# Reading an antibody interface with a T5 Orf172 domain

The target is the bacteriophage T5 Orf172 DNA-binding domain-containing protein from Poribacteria bacterium.

Target sequence: MGCVYILENPAMPDLIKIGQTGGTAQVCADELYTTGVPLPFKIVHEYPCENHAQLGRAIHQKLAPHRYDQNREFFEYPADDAYQLLRDLEDRSYRRWTSHFLTRFKKKAETP

Starting antibody Fv, numbered sequentially along each chain: VH: QVQLQESGPGLVAPSQSLSITCTVSGFSLTSYSVNWVRQPPGKGLEWLGMIFHNGQTKYNSALKSRLSISKDNSKSQVFLKMNSLHTDDTARYYCARSKKIKMEYWGQGTTLTVSS VL: DIVLTQSPASLSASVGETVTITCRASGNIDNNLAWYQQKQGKSPQLLVYSASNLADGVPSRFSGSGSGTQYSLKINSLQPEDFGSYYCQHSYGKPYTFGGGTKLEIK

The two are predicted to dock like this:
């Protein structure tokens, strides 16, 4: 079980980093804190998923117009909006599956 | 408190060059991007370009051959320069700070008239 | 470059009415649309970003919606202070572009 993660850095308030890992977001954030970076990265969102590489590629493609540098995983985009987009990308697969079998009941509602 | 204030020459002859300064306070130019937007009299808004925290720039495609945006981080100033002016460049010029695509803080603008 | 077409170019409405302004993009902008209000003689003010998110301090009578190439700004229960011009702007890559504007006059 890995994740797709969203990081912020107070020294770069216009940017977010979106990455994926088979491990934890904290390990990735710690590895990014080098002498060239004036402040540590903060984990804003961590989305656990099995297919983190595929989901990571999907969110990167969706946000490509906002990519700061073509060779970097940094985006000029609000973190919470990116997280909602990430959820929508995953949920779209679920909705497509259920829409073929959906009855008149709203199955997205939580049941006790 | 975040503030931006534009200052420029007011009146310039055709074929000359424009230089407008945006002086900022309440934030660092090493951390935020600044955009330039203009508005001809009685008309809509036109995005001219921007300068990122690291000094990289992006420009309006139609105008980029005539535009230059630069900054001096230590003076908290962003500069807009435009060459080969013509009367269609008459407009109110704004600078605006953006954060993650949101242009929330705008200066009051400064008017440029291009007239012989 | 993506062209934004706003409609109507102008409209008149009474205080208390509900109005809708539309913005059509020449290509998919994937909800990367903002709305600005500009009162006469003033700088633009951000109302909505990412198609439907209200900027801080914007009254809840404003709402944005849409997807793909079609977007709308709705103003419920118009107030006298809502008079002015409204602009859509996309942030789907560079360059950014604005719509032509909608002038809202209160009868």
């Amino acid at each position: 079980m890995g994740c797709v993660y969203i990081l912020e850095n107070p020294a770069m308030p216009d940017l977010i980093k979106i990455g994926q890992t088979g491990g934890t977001a904290q390990v990735c954030a710690d590895e990014l804190y080098t002498t060239g970076v004036p402040l540590p990265f903060k984990i804003v969102h961590e989305y656990p998923c099995e297919n983190h590489a595929q989901l990571g590629r999907a969110i990167h493609q969706k946000l490509a117009p906002h990519r700061y540098d073509q060779n970097r995983e940094f985006f000029e985009y609000p973190a919470d909006d990116a997280y909602q987009l990430l959820r929508d990308l995953e949920d779209r697969s679920y909705r497509r599956w259920t829409s073929h079998f959906l009855t008149r009941f709203k199955k997205k509602a939580e049941t006790p | 408190q975040v503030q931006l204030q534009e200052s420029g020459p007011g009146l310039v002859a055709p074929s000359q060059s424009l230089s407008i300064t945006c002086t900022v306070s309440g934030f660092s130019l090493t951390s935020y991007s600044v955009n330039w937007v203009r508005q001809p009299p009685g008309k809509g808004l036109e995005w001219l370009g921007m300068i990122f925290h690291n000094g990289q720039t992006k420009y309006n495609s139609a105008l980029k051959s005539r535009l230059s945006i630069s900054k001096d981080n230590s003076k908290s100033q962003v500069f807009l320069k435009m060459n080969s002016l013509h009367t269609d460049d008459t407009a109110r010029y704004y600078c605006a700070r953006s954060k993650k695509i949101k242009m929330e803080y705008w200066g009051q603008g400064t008017t440029l008239t291009v007239s012989s | 470059d993506i062209v934004l077409t706003q409609s109507p170019a102008s409209l008149s409405a009474s205080v208390g009415e509900t109005v809708t302004i539309t913005c059509r993009a020449s290509g998919n902008i994937d909800n990367n649309l903002a709305w600005y209000q500009q009162k006469q003689g003033k700088s633009p003010q951000l109302l909505v970003y990412s198609a439907s998110n209200l900027a801080d301090g914007v009254p809840s009578r404003f709402s944005g919606s849409g997807s793909g190439t079609q977007y709308s700004l709705k103003i419920n229960s118009l107030q006298p202070e809502d008079f002015g011009s409204y602009y859509c702007q996309h942030s789907y890559g560079k360059p950014y572009t604005f719509g032509g504007g909608t002038k809202l006059e209160i009868k």

All structures and binding effects here are computed, and none has been tested by experiment.

## The light chain at target K62

The first variant, VL D30L, probably binds more tightly than the starting design. In CDR-L1, the aspartate forms a salt bridge with K62, on a target helix, whereas leucine simply rests against that lysine. VL Y92 gains a hydrogen bond to the target K62 backbone, VH I101 reaches target H66, and VL N32 shifts from target H66 to Y77. These adjustments appear to outweigh the loss of the salt bridge and of hydrogen bonds from VL N32 and N53. This becomes the working design.

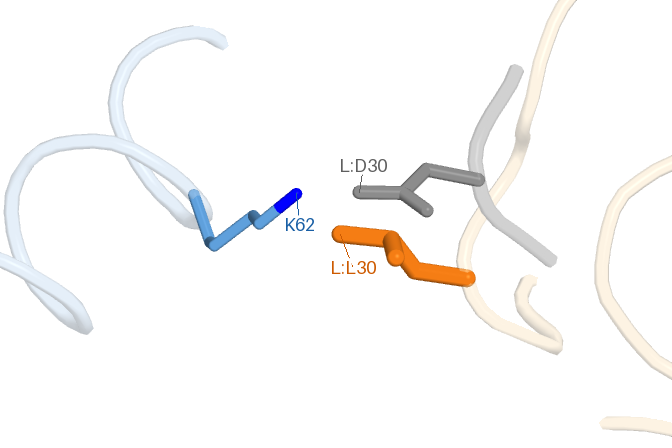
VL D30L beside target K62, with the old side chain gray, the new one orange and the target blue. Only one of the repeated predictions is pictured each time, with dashes for its possible hydrogen bonds; only those that persist from model to model count as bonds in the text.

With VL L30H + VL S91V, the binder is expected to bind far less tightly. The leucine lies against target K62, while the CDR-L3 serine only grazes target H66. The variant cannot be placed reliably on the target, so neither change can be singled out. Both are dropped.

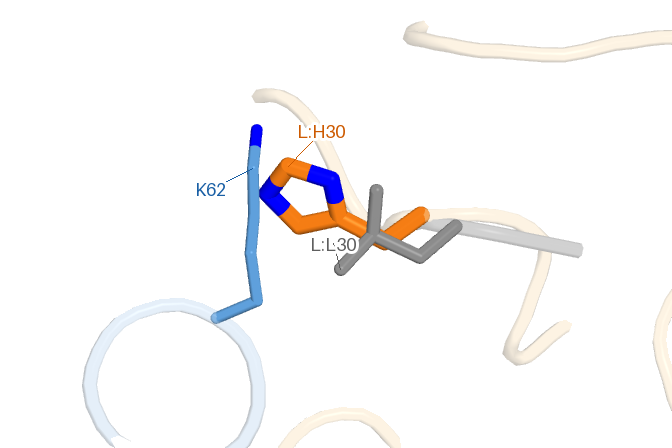
VL L30H beside target K62.

## Around target E76 and D14

Adding VH F52Y + VH I101V to the working design improves its predicted grip. In CDR-H2, tyrosine keeps the phenylalanine's contacts with target Y68 and E76, reaches target D14 and adds a hydrogen bond to E76. In CDR-H3, the smaller valine keeps target E76 and P78 but loses H66 and Y77. Elsewhere, VH H53 meets target P13 and the VL G93 backbone bonds to target H66. A hydroxyl suits a carboxylate neighbor, though its contribution is not isolated here. Both changes carry forward.

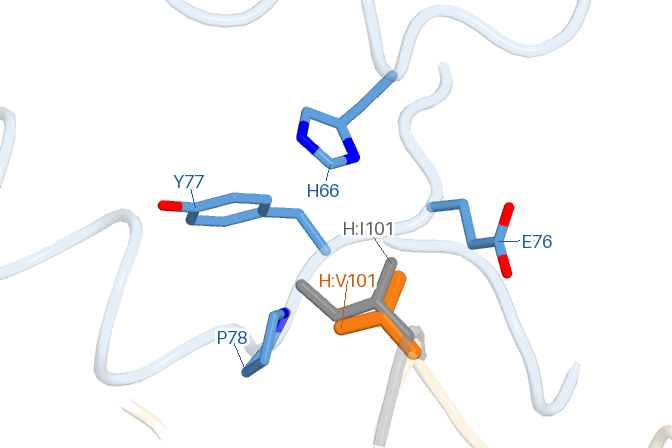
VH I101V among target H66, E76, Y77 and P78.

Computed affinity following VL K94G is much lower. This CDR-L3 lysine forms a salt bridge with target E76. Glycine removes the charge and may loosen the loop, either of which could explain why no dependable complex emerges. The lysine stays.

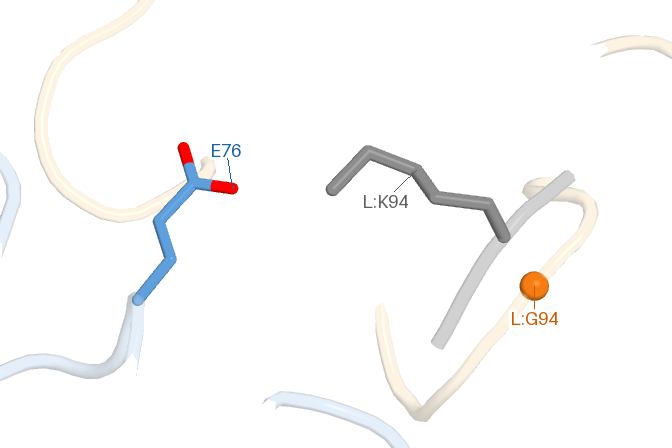
VL K94G beside target E76.

VH S33K probably impairs binding severely. The small CDR-H1 serine donates a hydrogen bond to target D14. Lysine might seem a natural partner for an aspartate, but the variant has no clear binding position, perhaps because the long side chain does not fit. Serine is retained.

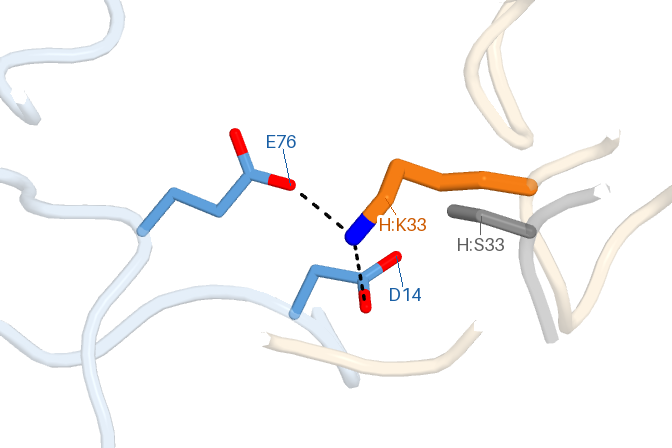
VH S33K near target D14 and E76.

## Target D81, E8 and the P65–H66 patch

The binder next receives VH S31G + VL S50D, and the predicted outcome is a steep decline. VH S31, in CDR-H1, only brushes target P13, while VL S50, in CDR-L2, hydrogen-bonds to target D81. An aspartate there could repel D81, but the changes come together and the resulting structure is uncertain. Neither is kept.

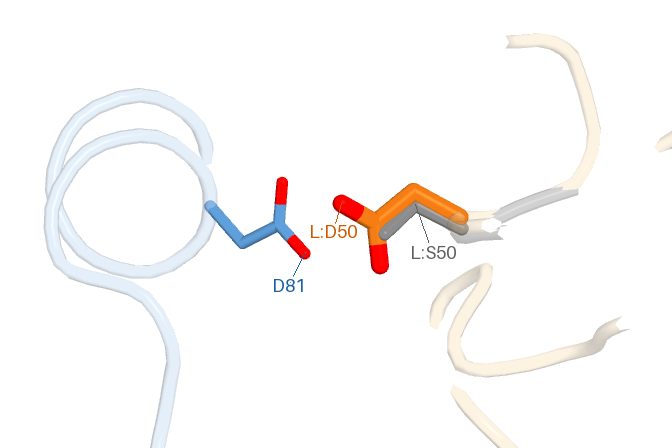
VL S50D near target D81, with the variant laid onto the earlier design's pose.

VH K100M + VL G93L probably gives a much looser binder than the working design. The CDR-H3 lysine forms a salt bridge with target E8, bonds through backbone to target D14, and lies against D14, Y77 and P78. The CDR-L3 glycine makes a backbone hydrogen bond to target H66. Methionine offers length without charge, and leucine may crowd or distort its loop, but there is no trustworthy model to distinguish these explanations. The pair is discarded.

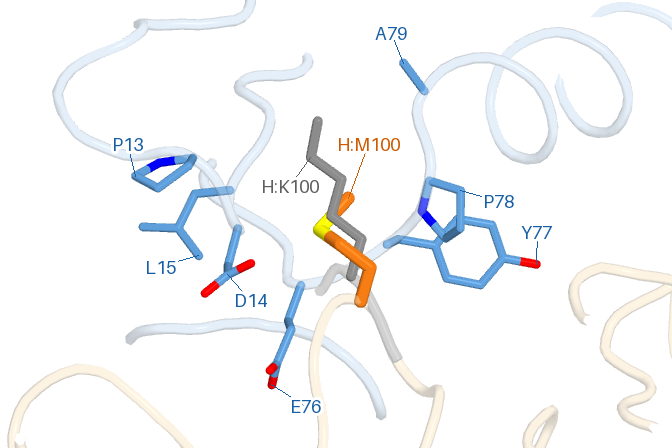
VH K100M among target P13, D14, L15, E76, Y77, P78 and A79.

With VL Y92D, binding is expected to be far weaker. The CDR-L3 tyrosine covers target P65 and H66 and hydrogen-bonds to the target K62 backbone. A short, charged aspartate seems poorly suited to either job, and the variant finds no convincing placement. Tyrosine remains.

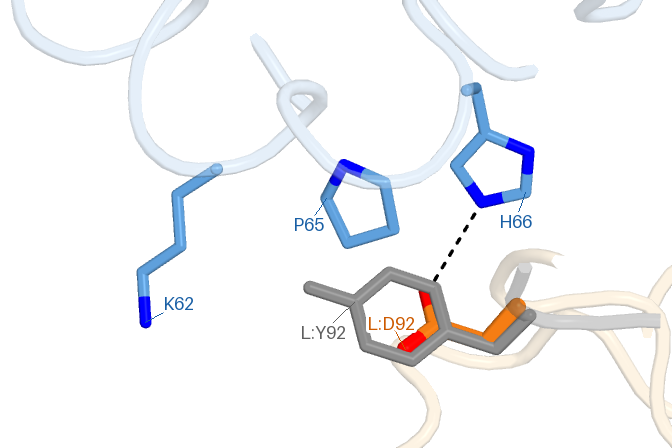
VL Y92D beside target K62, P65 and H66.

## Both chains around target Y77

Introducing VH V101L + VL L30I strengthens the modeled grip on the target. VH L101 keeps target E76 and reaches H66 and Y77, while giving up the valine's contact with P78. VL I30 trades closer packing on target K62 for light contact with K62, L63, Y77 and L85. VL N32 gains a hydrogen bond to target H66, although backbone bonds from VH K100, VL S91 and VL G93 disappear. A better nonpolar fit may be responsible, but the credit cannot be divided. Both changes join the working design.

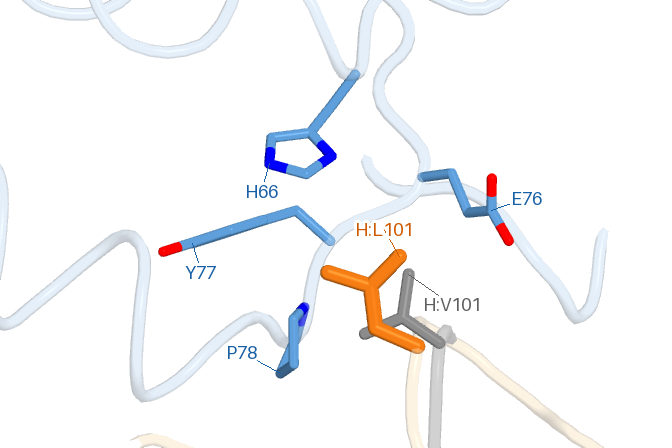
VH V101L among target H66, E76, Y77 and P78.

Predicted affinity after VH Y52L + VL Y92G turns out far lower. VH Y52 sits against target Y68 and E76 and bonds to E76, while VL Y92 engages target K62, P65 and H66. Both rings and their hydroxyls go at once, leaving no reliable structure from which to judge each loss. The tyrosines are kept.

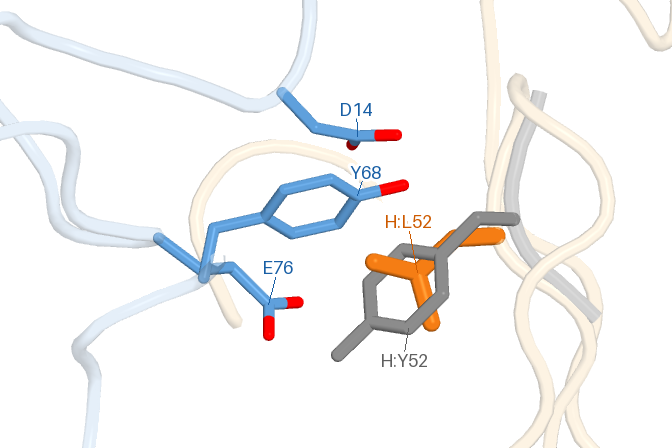
VH Y52L near target D14, Y68 and E76, with the variant laid onto the earlier design's pose.

VL I30D probably weakens binding greatly. Restoring the original aspartate recovers the salt bridge to target K62, and VH K100 regains its backbone bond to target D14. However, the light contacts with target L63, Y77 and L85 vanish. VL Y92 also loses its bond to target K62, VL N32 leaves target Y77, and VH L101 leaves target H66. Together with the first variant, this suggests that a nonpolar residue here supports the surrounding interface better than a salt bridge does. Isoleucine stays.

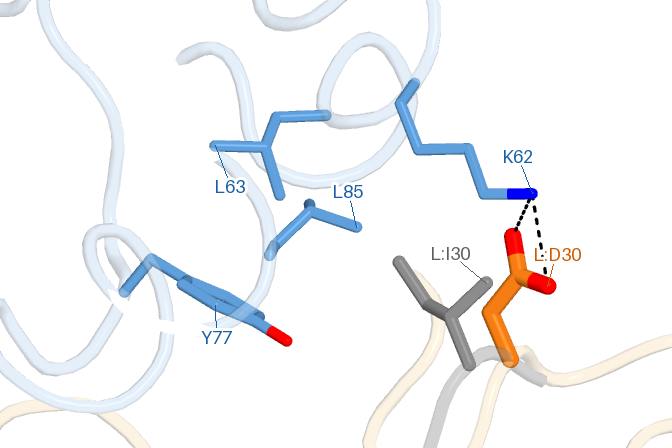
VL I30D among target K62, L63, Y77 and L85.

The next changes are VL N53Y + VL Y92K, and the computed result is a large decline in binding. The CDR-L2 asparagine makes only glancing contact with target D81, whereas VL Y92 lies across target P65 and H66. Losing that ring is a plausible cause, given VL Y92D, but the new CDR-L2 bulk may also matter, and the model is too uncertain to say. Neither change is adopted.

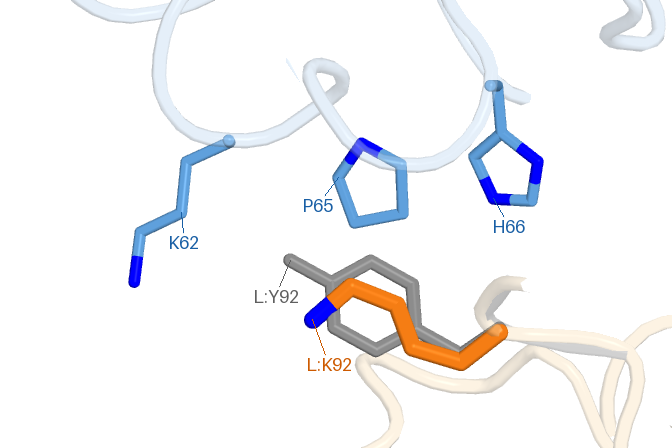
VL Y92K near target K62, P65 and H66, with the variant laid onto the earlier design's pose.

VH L101E probably binds much more loosely than the working design. Leucine nestles against target H66, E76 and Y77. Glutamate would bring a negative charge into this packed site, next to acidic E76. That conflict is an inference, since the variant's position is unresolved. Leucine is retained.

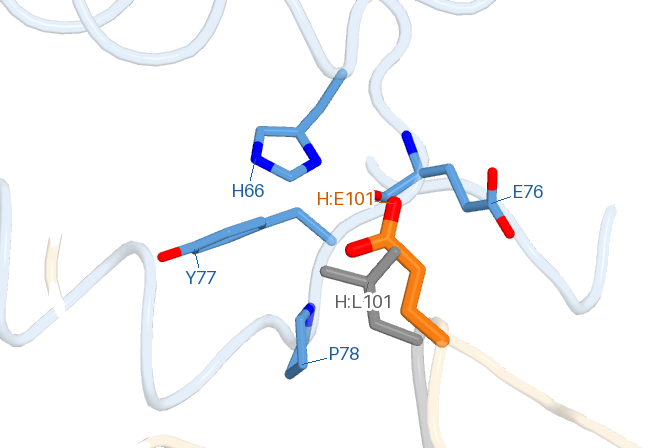
VH L101E among target H66, E76, Y77 and P78.

## CDR-H2 and CDR-L3

With VH N54D, the binder is expected to bind more tightly. Both asparagine and aspartate hydrogen-bond from CDR-H2 to target Y68. Backbone bonds return between VH K100 and target D14 and between VL G93 and target H66, while VL N32 loses its bond to H66. A carboxylate may accept the tyrosine's hydrogen bond more strongly, though the contacts alone do not explain the gain. The change carries forward.

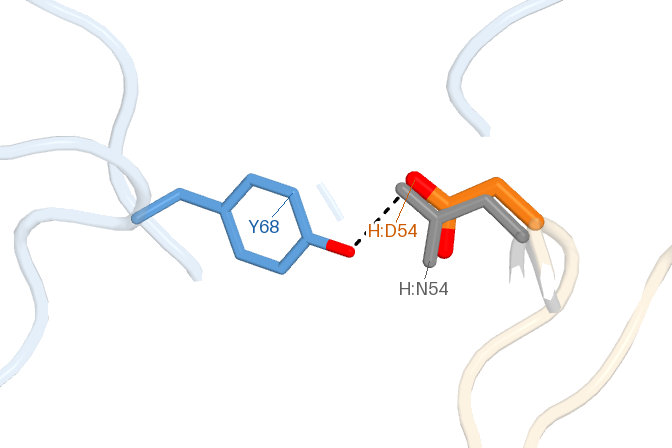
VH N54D beside target Y68.

Placing VL Y92V in the working design greatly loosens its predicted grip. Valine still touches target P65 and H66 but loses the hydrogen bond to the target K62 backbone. VH L101 and VL G93 also lose their contacts with target H66, although VL I30 gains a backbone bond to target Y77. Nonpolar contact from a small side chain appears insufficient here, so tyrosine stays.

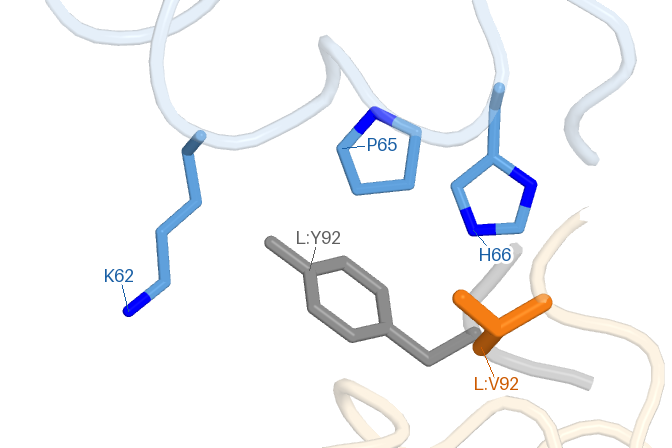
VL Y92V beside target K62, P65 and H66.

Modeled affinity following VH H53W is about the same. In CDR-H2, histidine touches target P13, and the larger tryptophan also reaches target M12 and L15. Meanwhile VH Y52 loses contact with target D14, which may offset the added surface. The working design keeps histidine.

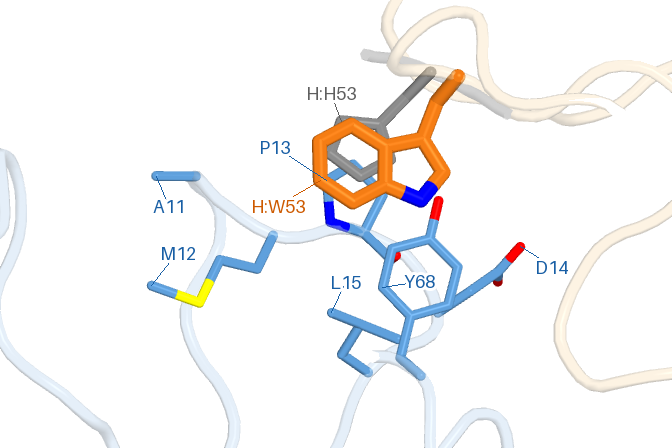
VH H53W near target A11, M12, P13, D14, L15 and Y68.

## The whole interface

The best design overall carries VH F52Y + VH N54D + VH I101L + VL D30I. It is predicted to bind far better than the starting design, and its interface is modeled with confidence.

Final sequence: VH: QVQLQESGPGLVAPSQSLSITCTVSGFSLTSYSVNWVRQPPGKGLEWLGMIYHDGQTKYNSALKSRLSISKDNSKSQVFLKMNSLHTDDTARYYCARSKKLKMEYWGQGTTLTVSS VL: DIVLTQSPASLSASVGETVTITCRASGNIINNLAWYQQKQGKSPQLLVYSASNLADGVPSRFSGSGSGTQYSLKINSLQPEDFGSYYCQHSYGKPYTFGGGTKLEIK

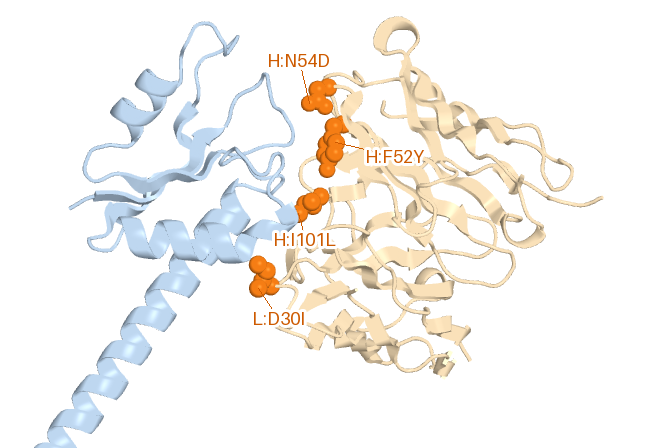
The final complex, with the target pale blue, the binder pale orange and the side chains that differ from the start as orange spheres.

The predictions favor a binder that answers the target's acidic residues with well-placed partners: lysine at VH 100 for target E8, lysine at VL 94 for target E76, and small serines at VH 33 and VL 50 for target D14 and D81. They favor tyrosine at VL 92, where it combines packing on target P65 and H66 with a bond to the K62 backbone. They also prefer aliphatic side chains at VH 101 and VL 30, tyrosine at VH 52 beside target E76, aspartate at VH 54 beside target Y68, and glycine at VL 93. The evidence for VH 52, VH 100, VL 50 and VL 93 comes only from paired changes.

The same predictions argue against negative charge at VL 30, VL 92 or VH 101, a long lysine at VH 33, and removal of the VL Y92 ring or the VL K94 side chain. Extra bulk at VH 53 brings no predicted benefit, so each new contact is best weighed against what it costs elsewhere in the interface.